Researcher: How can a small helical binder cover a patch of leucines, glycines and a tyrosine while accommodating the charged side chains around it? That is the problem posed by our target, a DUF7426 domain-containing protein from Micrococcales.

The target sequence is MSAADFSTWAVLPLVLTLGERTYTVAPPNVGDMGKLIACAVLGEVKLGLAEGPVPEDVQSVLDTIEPDEHPALGAAVYAEMVADDLHPTTIDRMAYYSVFYWAKGKDYADGLALLLWGREQAERAEAKQPAPKG

The starting minibinder, 69 residues long, is SDEEAFEEFRERYEAYRESADSLYDSVIEKVEAAGDDPEKIEALLREYLREFNAQFREFFKIYLEFEAA

The two are predicted to dock like this:
């Protein structure tokens, strides 16, 4: 397969939309893929979606990740989010979604987002309605 | 032969994809049927994610067998 034909196999960027803002996350490189997969394993164990403990080789990869490093976003997108003054929790949620998106795909990441944050969204919608009828 | 091994892998991959798509459609239907019950919805989503992971692990074993061949 030539490089010219690879366009039909190219991995598309992840587009994260927040109101009027759009963040385009480039597909992670090989090193970042290893790190984000380790993050996915850790997250699944913590959420009770997989049995622990985290395997030793996975923990070794996790230990190489710096506190401000975001393998599933990349440095450029993270810097853009910070420059836009996004709340740290919002950045963390977008990063966490991206981990599972790249590790296991859109449907899995969407299901996980609904699990983690869907109840909060429903509670906010309930709070905005003035006297709901049963 | 290598051709037969590749065809078997492709068939198993397509079966896995179809099963994963069916699983997602099923959980969305159940979540819609659950209405405004947040605890039931959470349980359904956890079940979906766990079953997805089980199917993913089973397919990964098949991939490793194919790669080793």

Modeller: The site is mostly helical, with a loop at target Gly48 and Leu49. The binder meets it mainly through its second helix. All structures and outcomes here are computed rather than measured, so they may be mistaken.

Researcher: Take each trial against the best design so far. What does Y24K do, in the binder's first helix?

Modeller: It is predicted to stabilize the complex. Tyr24 packs against target Asp107; lysine keeps that contact and adds a salt bridge, the likely source of the gain. Lys24 is carried forward.

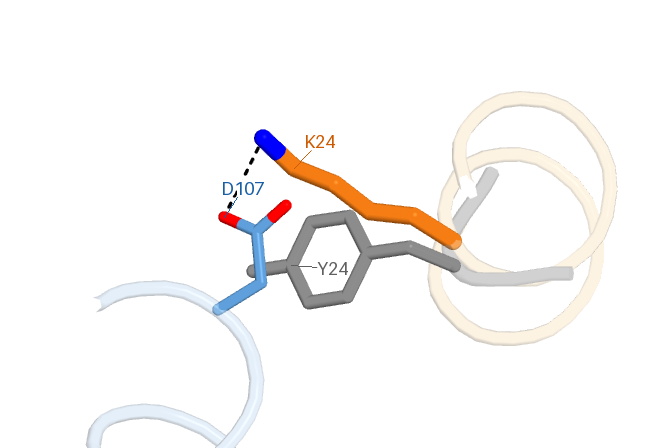
Y24K beside target Asp107, with the old side chain gray, the new one orange and target residues blue. Here and below, any dashes link polar atoms that lie close in one sampled model; the description keeps to bonds found in a majority of the models.

Researcher: What about P38R with R46H, in the second helix?

Modeller: Predicted stability is about unchanged, so neither is kept. Pro38 only grazes target Arg119, whereas Arg38 packs against Arg119 and Ala122 and forms salt bridges with Glu123 and Glu126, but brings its positive charge near Arg119's. His46 preserves Arg46's hydrogen bond to the target's Leu47 backbone, while its packing shifts from target Leu115 to Leu49. Gains and losses may cancel.

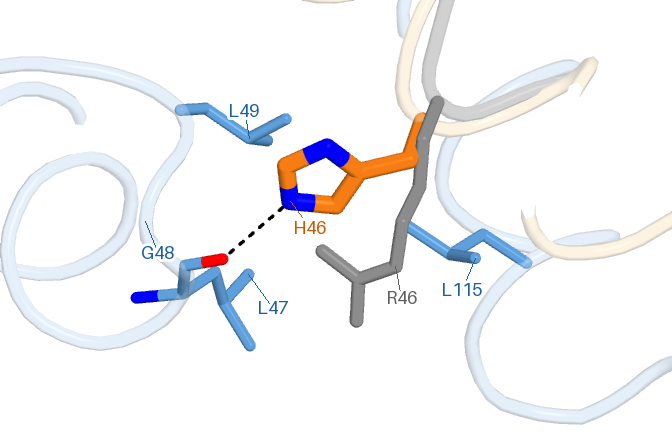
R46H with target Leu47, Gly48, Leu49 and Leu115.

Researcher: And N53Q, further along that helix?

Modeller: This mutation is predicted to destabilize the complex. Asn53 hydrogen-bonds to target Lys104 and Tyr108. Glutamine keeps the Tyr108 bond and touches target Leu49, but loses Lys104, perhaps because the longer chain misplaces the amide.

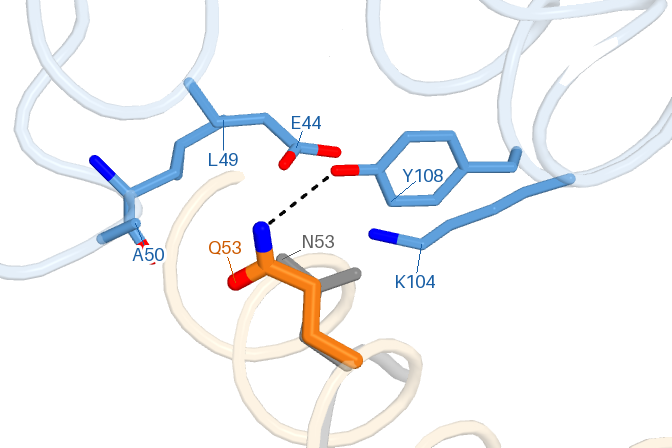
N53Q with target Glu44, Leu49, Lys104 and Tyr108.

Researcher: How does L49R fare?

Modeller: The prediction is strong destabilization, with no reliable bound arrangement. The binder's Leu49 nestles among the target's own Leu49, Tyr108, Gly111, Leu112 and Leu115. Burying a charge in that largely nonpolar pocket is probably costly.

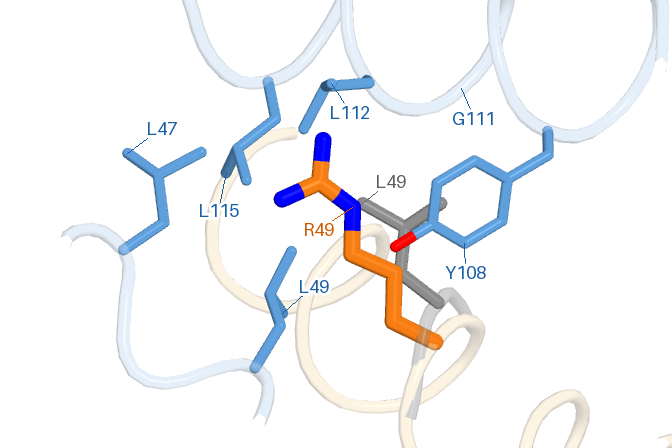
L49R laid onto the earlier design's pose, with target Leu49, Tyr108, Leu112 and Leu115.

Researcher: And L49F?

Modeller: It too is predicted to destabilize the complex greatly, leaving the binder's placement uncertain. Phenylalanine is hydrophobic, but its rigid ring may not fit where leucine does.

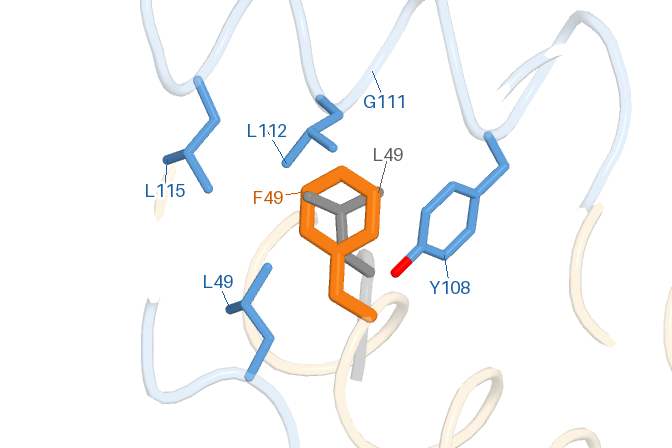
L49F with target Leu49, Tyr108, Gly111, Leu112 and Leu115.

Researcher: What happens with F52W?

Modeller: A large destabilization is predicted. Phe52 rests against target Tyr108, and with tryptophan no dependable pose emerges. The bigger ring may lack room.

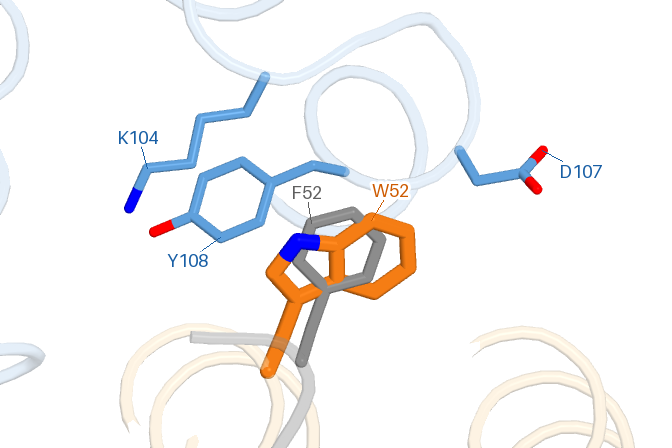
F52W with target Lys104, Asp107 and Tyr108.

Researcher: What does L49A do?

Modeller: Alanine is predicted to destabilize the complex severely, with no trustworthy pose. Its methyl group would presumably leave the pocket underfilled.

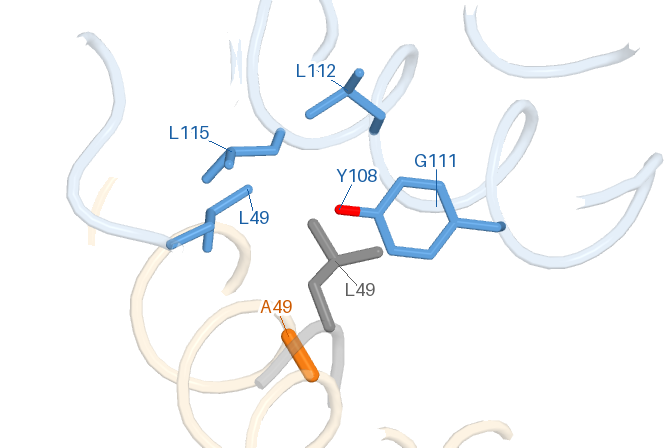
L49A laid onto the earlier design's pose, with target Leu49, Tyr108, Leu112 and Leu115.

Researcher: How about N53E?

Modeller: The complex is predicted to be much less stable, and its geometry is unresolved. A carboxylate might seem suited to target Lys104, but it cannot donate hydrogen bonds as asparagine does, and target Glu44 nearby could repel it.

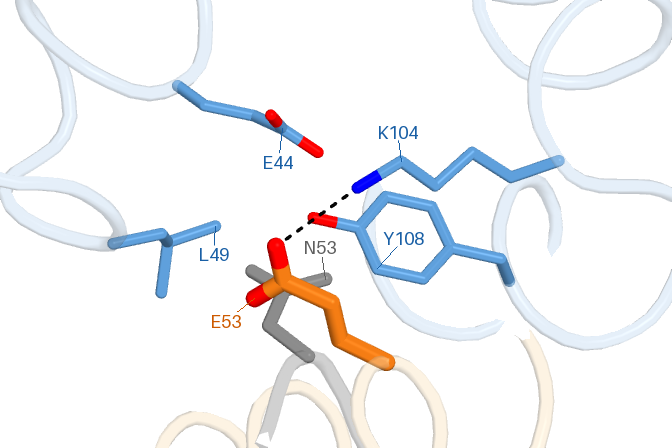
N53E with target Glu44, Leu49, Lys104 and Tyr108.

Researcher: And L49I?

Modeller: It is predicted to destabilize the complex sharply, again without a reliable pose. Isoleucine matches leucine in size but branches nearer the backbone, which suggests that the pocket selects for shape.

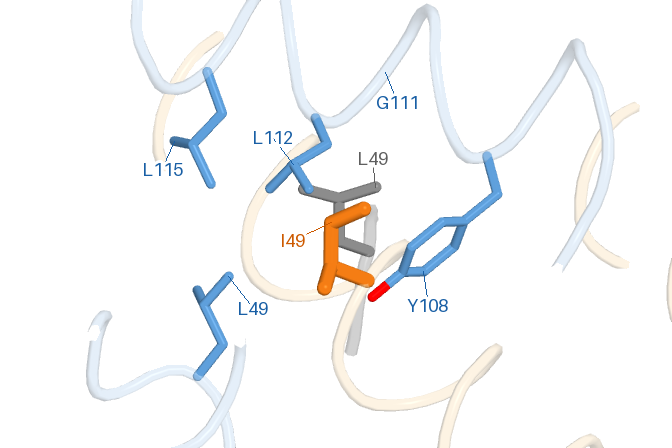
L49I with target Leu49, Tyr108, Gly111, Leu112 and Leu115.

Researcher: What about L49Y with R50F?

Modeller: Together they are predicted to destabilize the complex greatly, and the binder has no well-defined position. They replace the pocket leucine and Arg50, which hydrogen-bonds to the target's Gly48 backbone. The other position 49 variants make tyrosine the suspect, though this trial cannot separate the two.

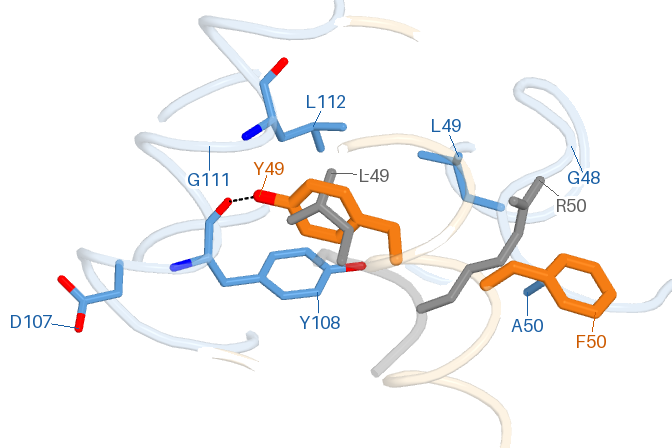
L49Y and R50F with target Gly48, Leu49, Tyr108 and Leu112.

Researcher: What does R50M do?

Modeller: Methionine is predicted to stabilize the complex. It gives up the hydrogen bond to Gly48 and packs against Leu49 in the same target loop. Covering that leucine may be worth more than an exposed hydrogen bond competing with water. Met50 joins Lys24 in the best design so far.

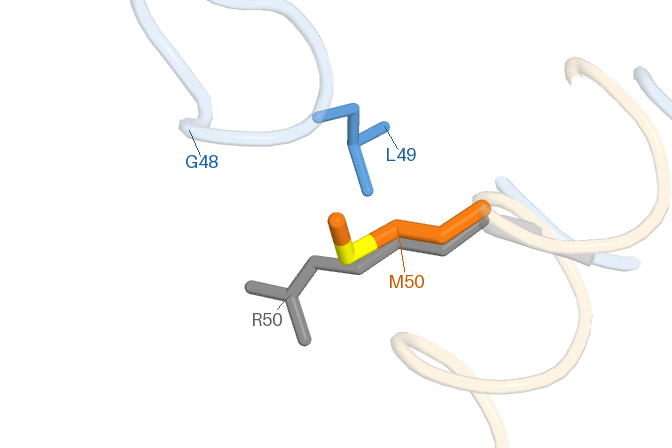
R50M with target Gly48 and Leu49.

Researcher: And L45V?

Modeller: It is predicted to destabilize the complex. Like Leu45, valine touches target Leu114 and Leu115, and it adds Gly111, so the contacts don't explain the loss. Its shorter reach or lower helix propensity might.

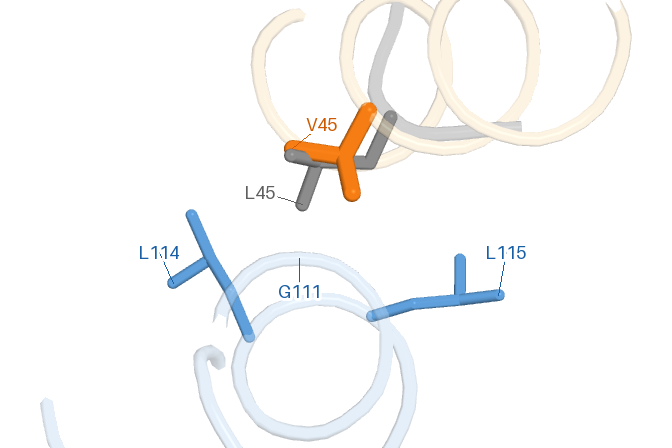
L45V with target Gly111, Leu114 and Leu115.

Researcher: How does Y48P fare?

Modeller: Major destabilization is predicted, with no credible pose. Binder Tyr48 only brushes target Asp107, Tyr108 and Gly111, so the likelier cause is proline disrupting the helix right beside the pocket leucine.

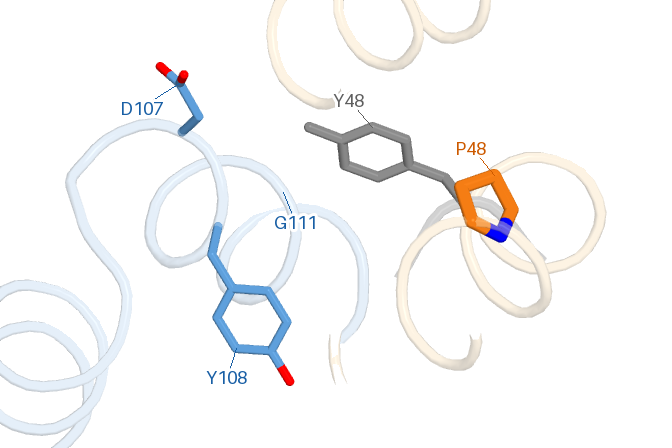
Y48P with target Asp107, Tyr108 and Gly111.

Researcher: What about N53D?

Modeller: Aspartate is predicted to destabilize the complex heavily, leaving the pose in doubt. It is nearly asparagine's shape, which points to the added charge or the missing hydrogen-bond donor.

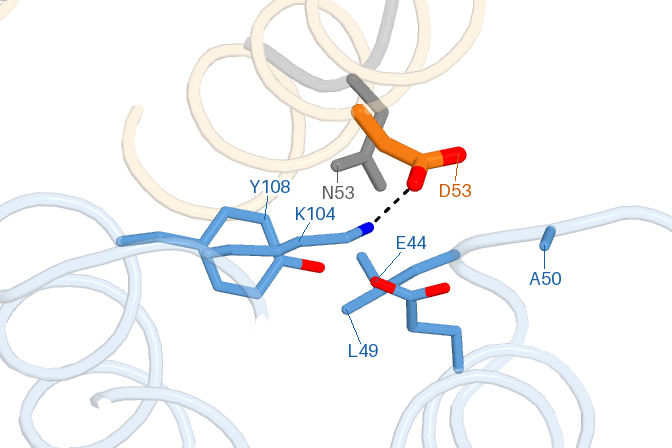
N53D with target Glu44, Leu49, Lys104 and Tyr108.

Researcher: And P38W?

Modeller: This mutation is predicted to stabilize the complex. Proline touches only target Arg119, while tryptophan spreads over Leu114, Gly118, Arg119 and Ala122. The small glycine and alanine probably leave room for a broad ring, which also avoids the like charge that Arg38 brought. Trp38 is kept.

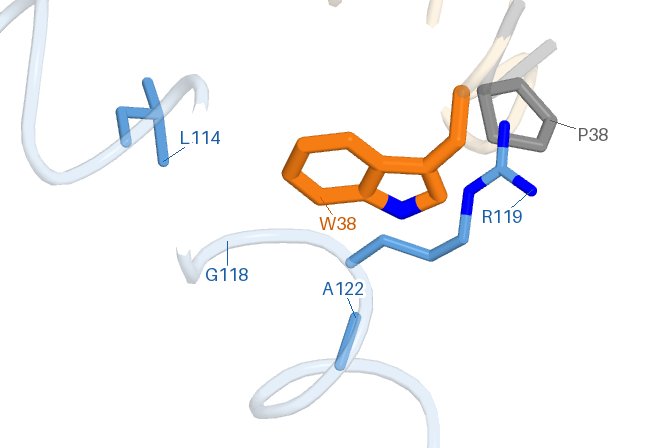
P38W with target Leu114, Gly118, Arg119 and Ala122.

Researcher: What does F56V do?

Modeller: It is predicted to leave stability about the same, and is not adopted. Phe56 leans on target Lys104, whereas valine makes no lasting contact. Meanwhile, binder Asn53 gains a hydrogen bond to target Glu44, and Phe52 and Asn53 lose some packing. The ring at 56 appears dispensable.

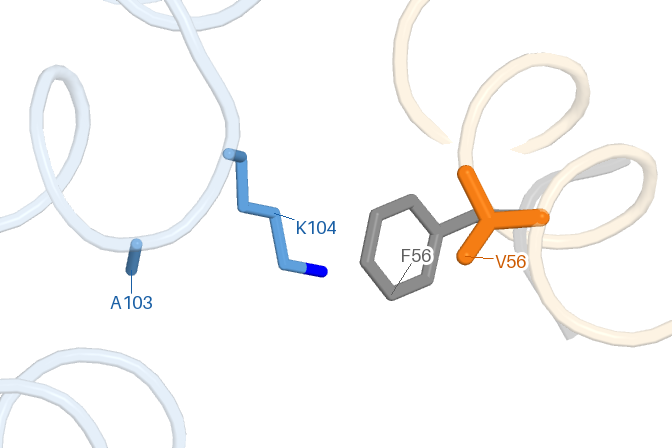
F56V with target Ala103 and Lys104.

Researcher: How about N53Y?

Modeller: Tyrosine is predicted to destabilize the complex greatly. It packs against target Ala50 and Lys104 but loses asparagine's hydrogen bonds to Lys104 and Tyr108, and that packing seems a poor substitute.

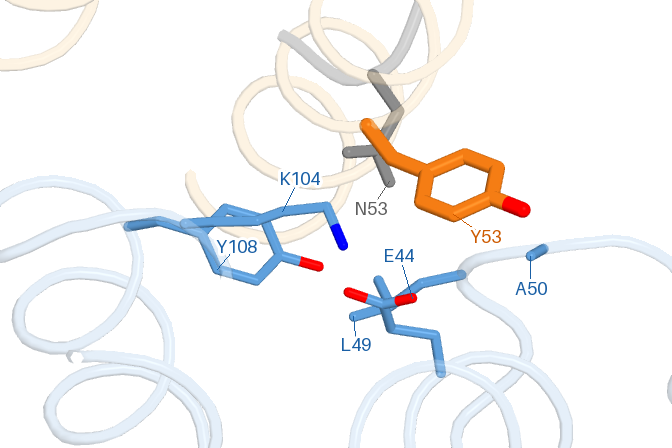
N53Y with target Ala50, Lys104 and Tyr108.

Researcher: And K24F with F56E?

Modeller: The pair is predicted to stabilize the complex, and both are kept. Phe24 still packs against target Asp107 but gives up the salt bridge, while Glu56 replaces packing on target Lys104 with a salt bridge to it. Binder Asn53 gains a hydrogen bond to Glu44 and stops packing against Tyr108; binder Trp38 and Leu49 lose touch with Leu114 and Gly111, respectively. The new charge pair could explain the gain, but neither mutation is tested alone.

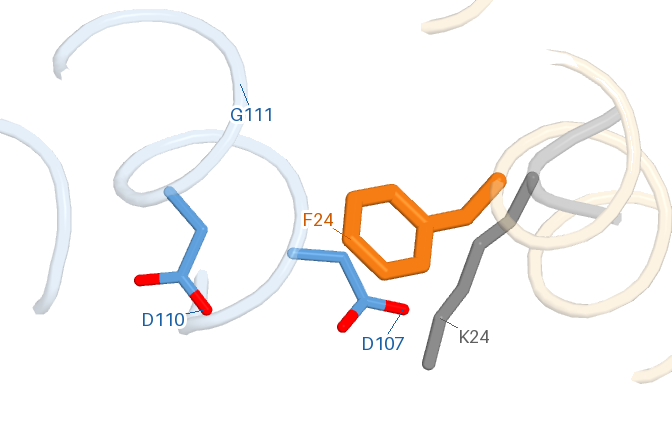
K24F with target Asp107, Asp110 and Gly111.

Researcher: Which design is best overall?

Modeller: That one, carrying Y24F, P38W, R50M and F56E relative to the start. It is predicted to form a far more stable complex, with a confidently modelled interface.

Its sequence is SDEEAFEEFRERYEAYRESADSLFDSVIEKVEAAGDDWEKIEALLREYLMEFNAQEREFFKIYLEFEAA

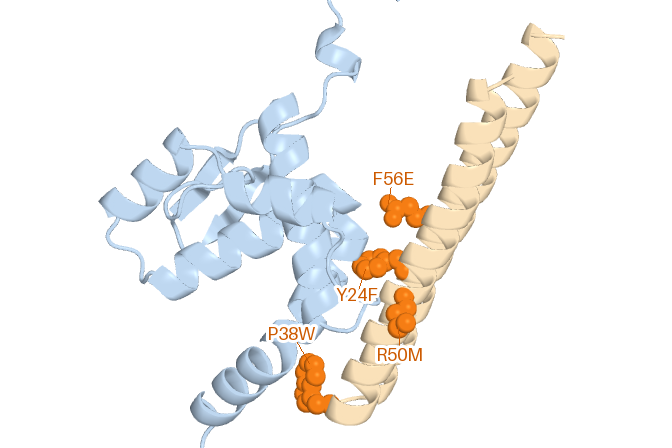
The whole final complex, with the target pale blue, the binder pale orange and side chains that differ from the start as orange spheres.

Researcher: So what does this target want from a binder?

Modeller: The predictions favor a closely fitted hydrophobic core on an unbroken helix: leucine at binder position 49 among target Leu49, Tyr108 and Leu112, leucine at 45 against Leu114 and Leu115, and phenylalanine at 52 against Tyr108. Beside these, they favor a short neutral amide at 53, where asparagine ends up bonding to target Glu44 and Lys104.

The edges are more adaptable. The predictions favor tryptophan at 38 over target Gly118 and Ala122, and methionine at 50, although its contact with the target loop is not evident in the final model. Lysine at 24 suits target Asp107, but phenylalanine there combined with glutamate at 56, facing Lys104, does better still. Binder Glu42 and Arg46 add a salt bridge to Arg119 and a backbone hydrogen bond to Leu47, respectively.

They disfavor every replacement tried at 49, acidic or larger side chains at 53, tryptophan at 52, valine at 45 and proline at 48.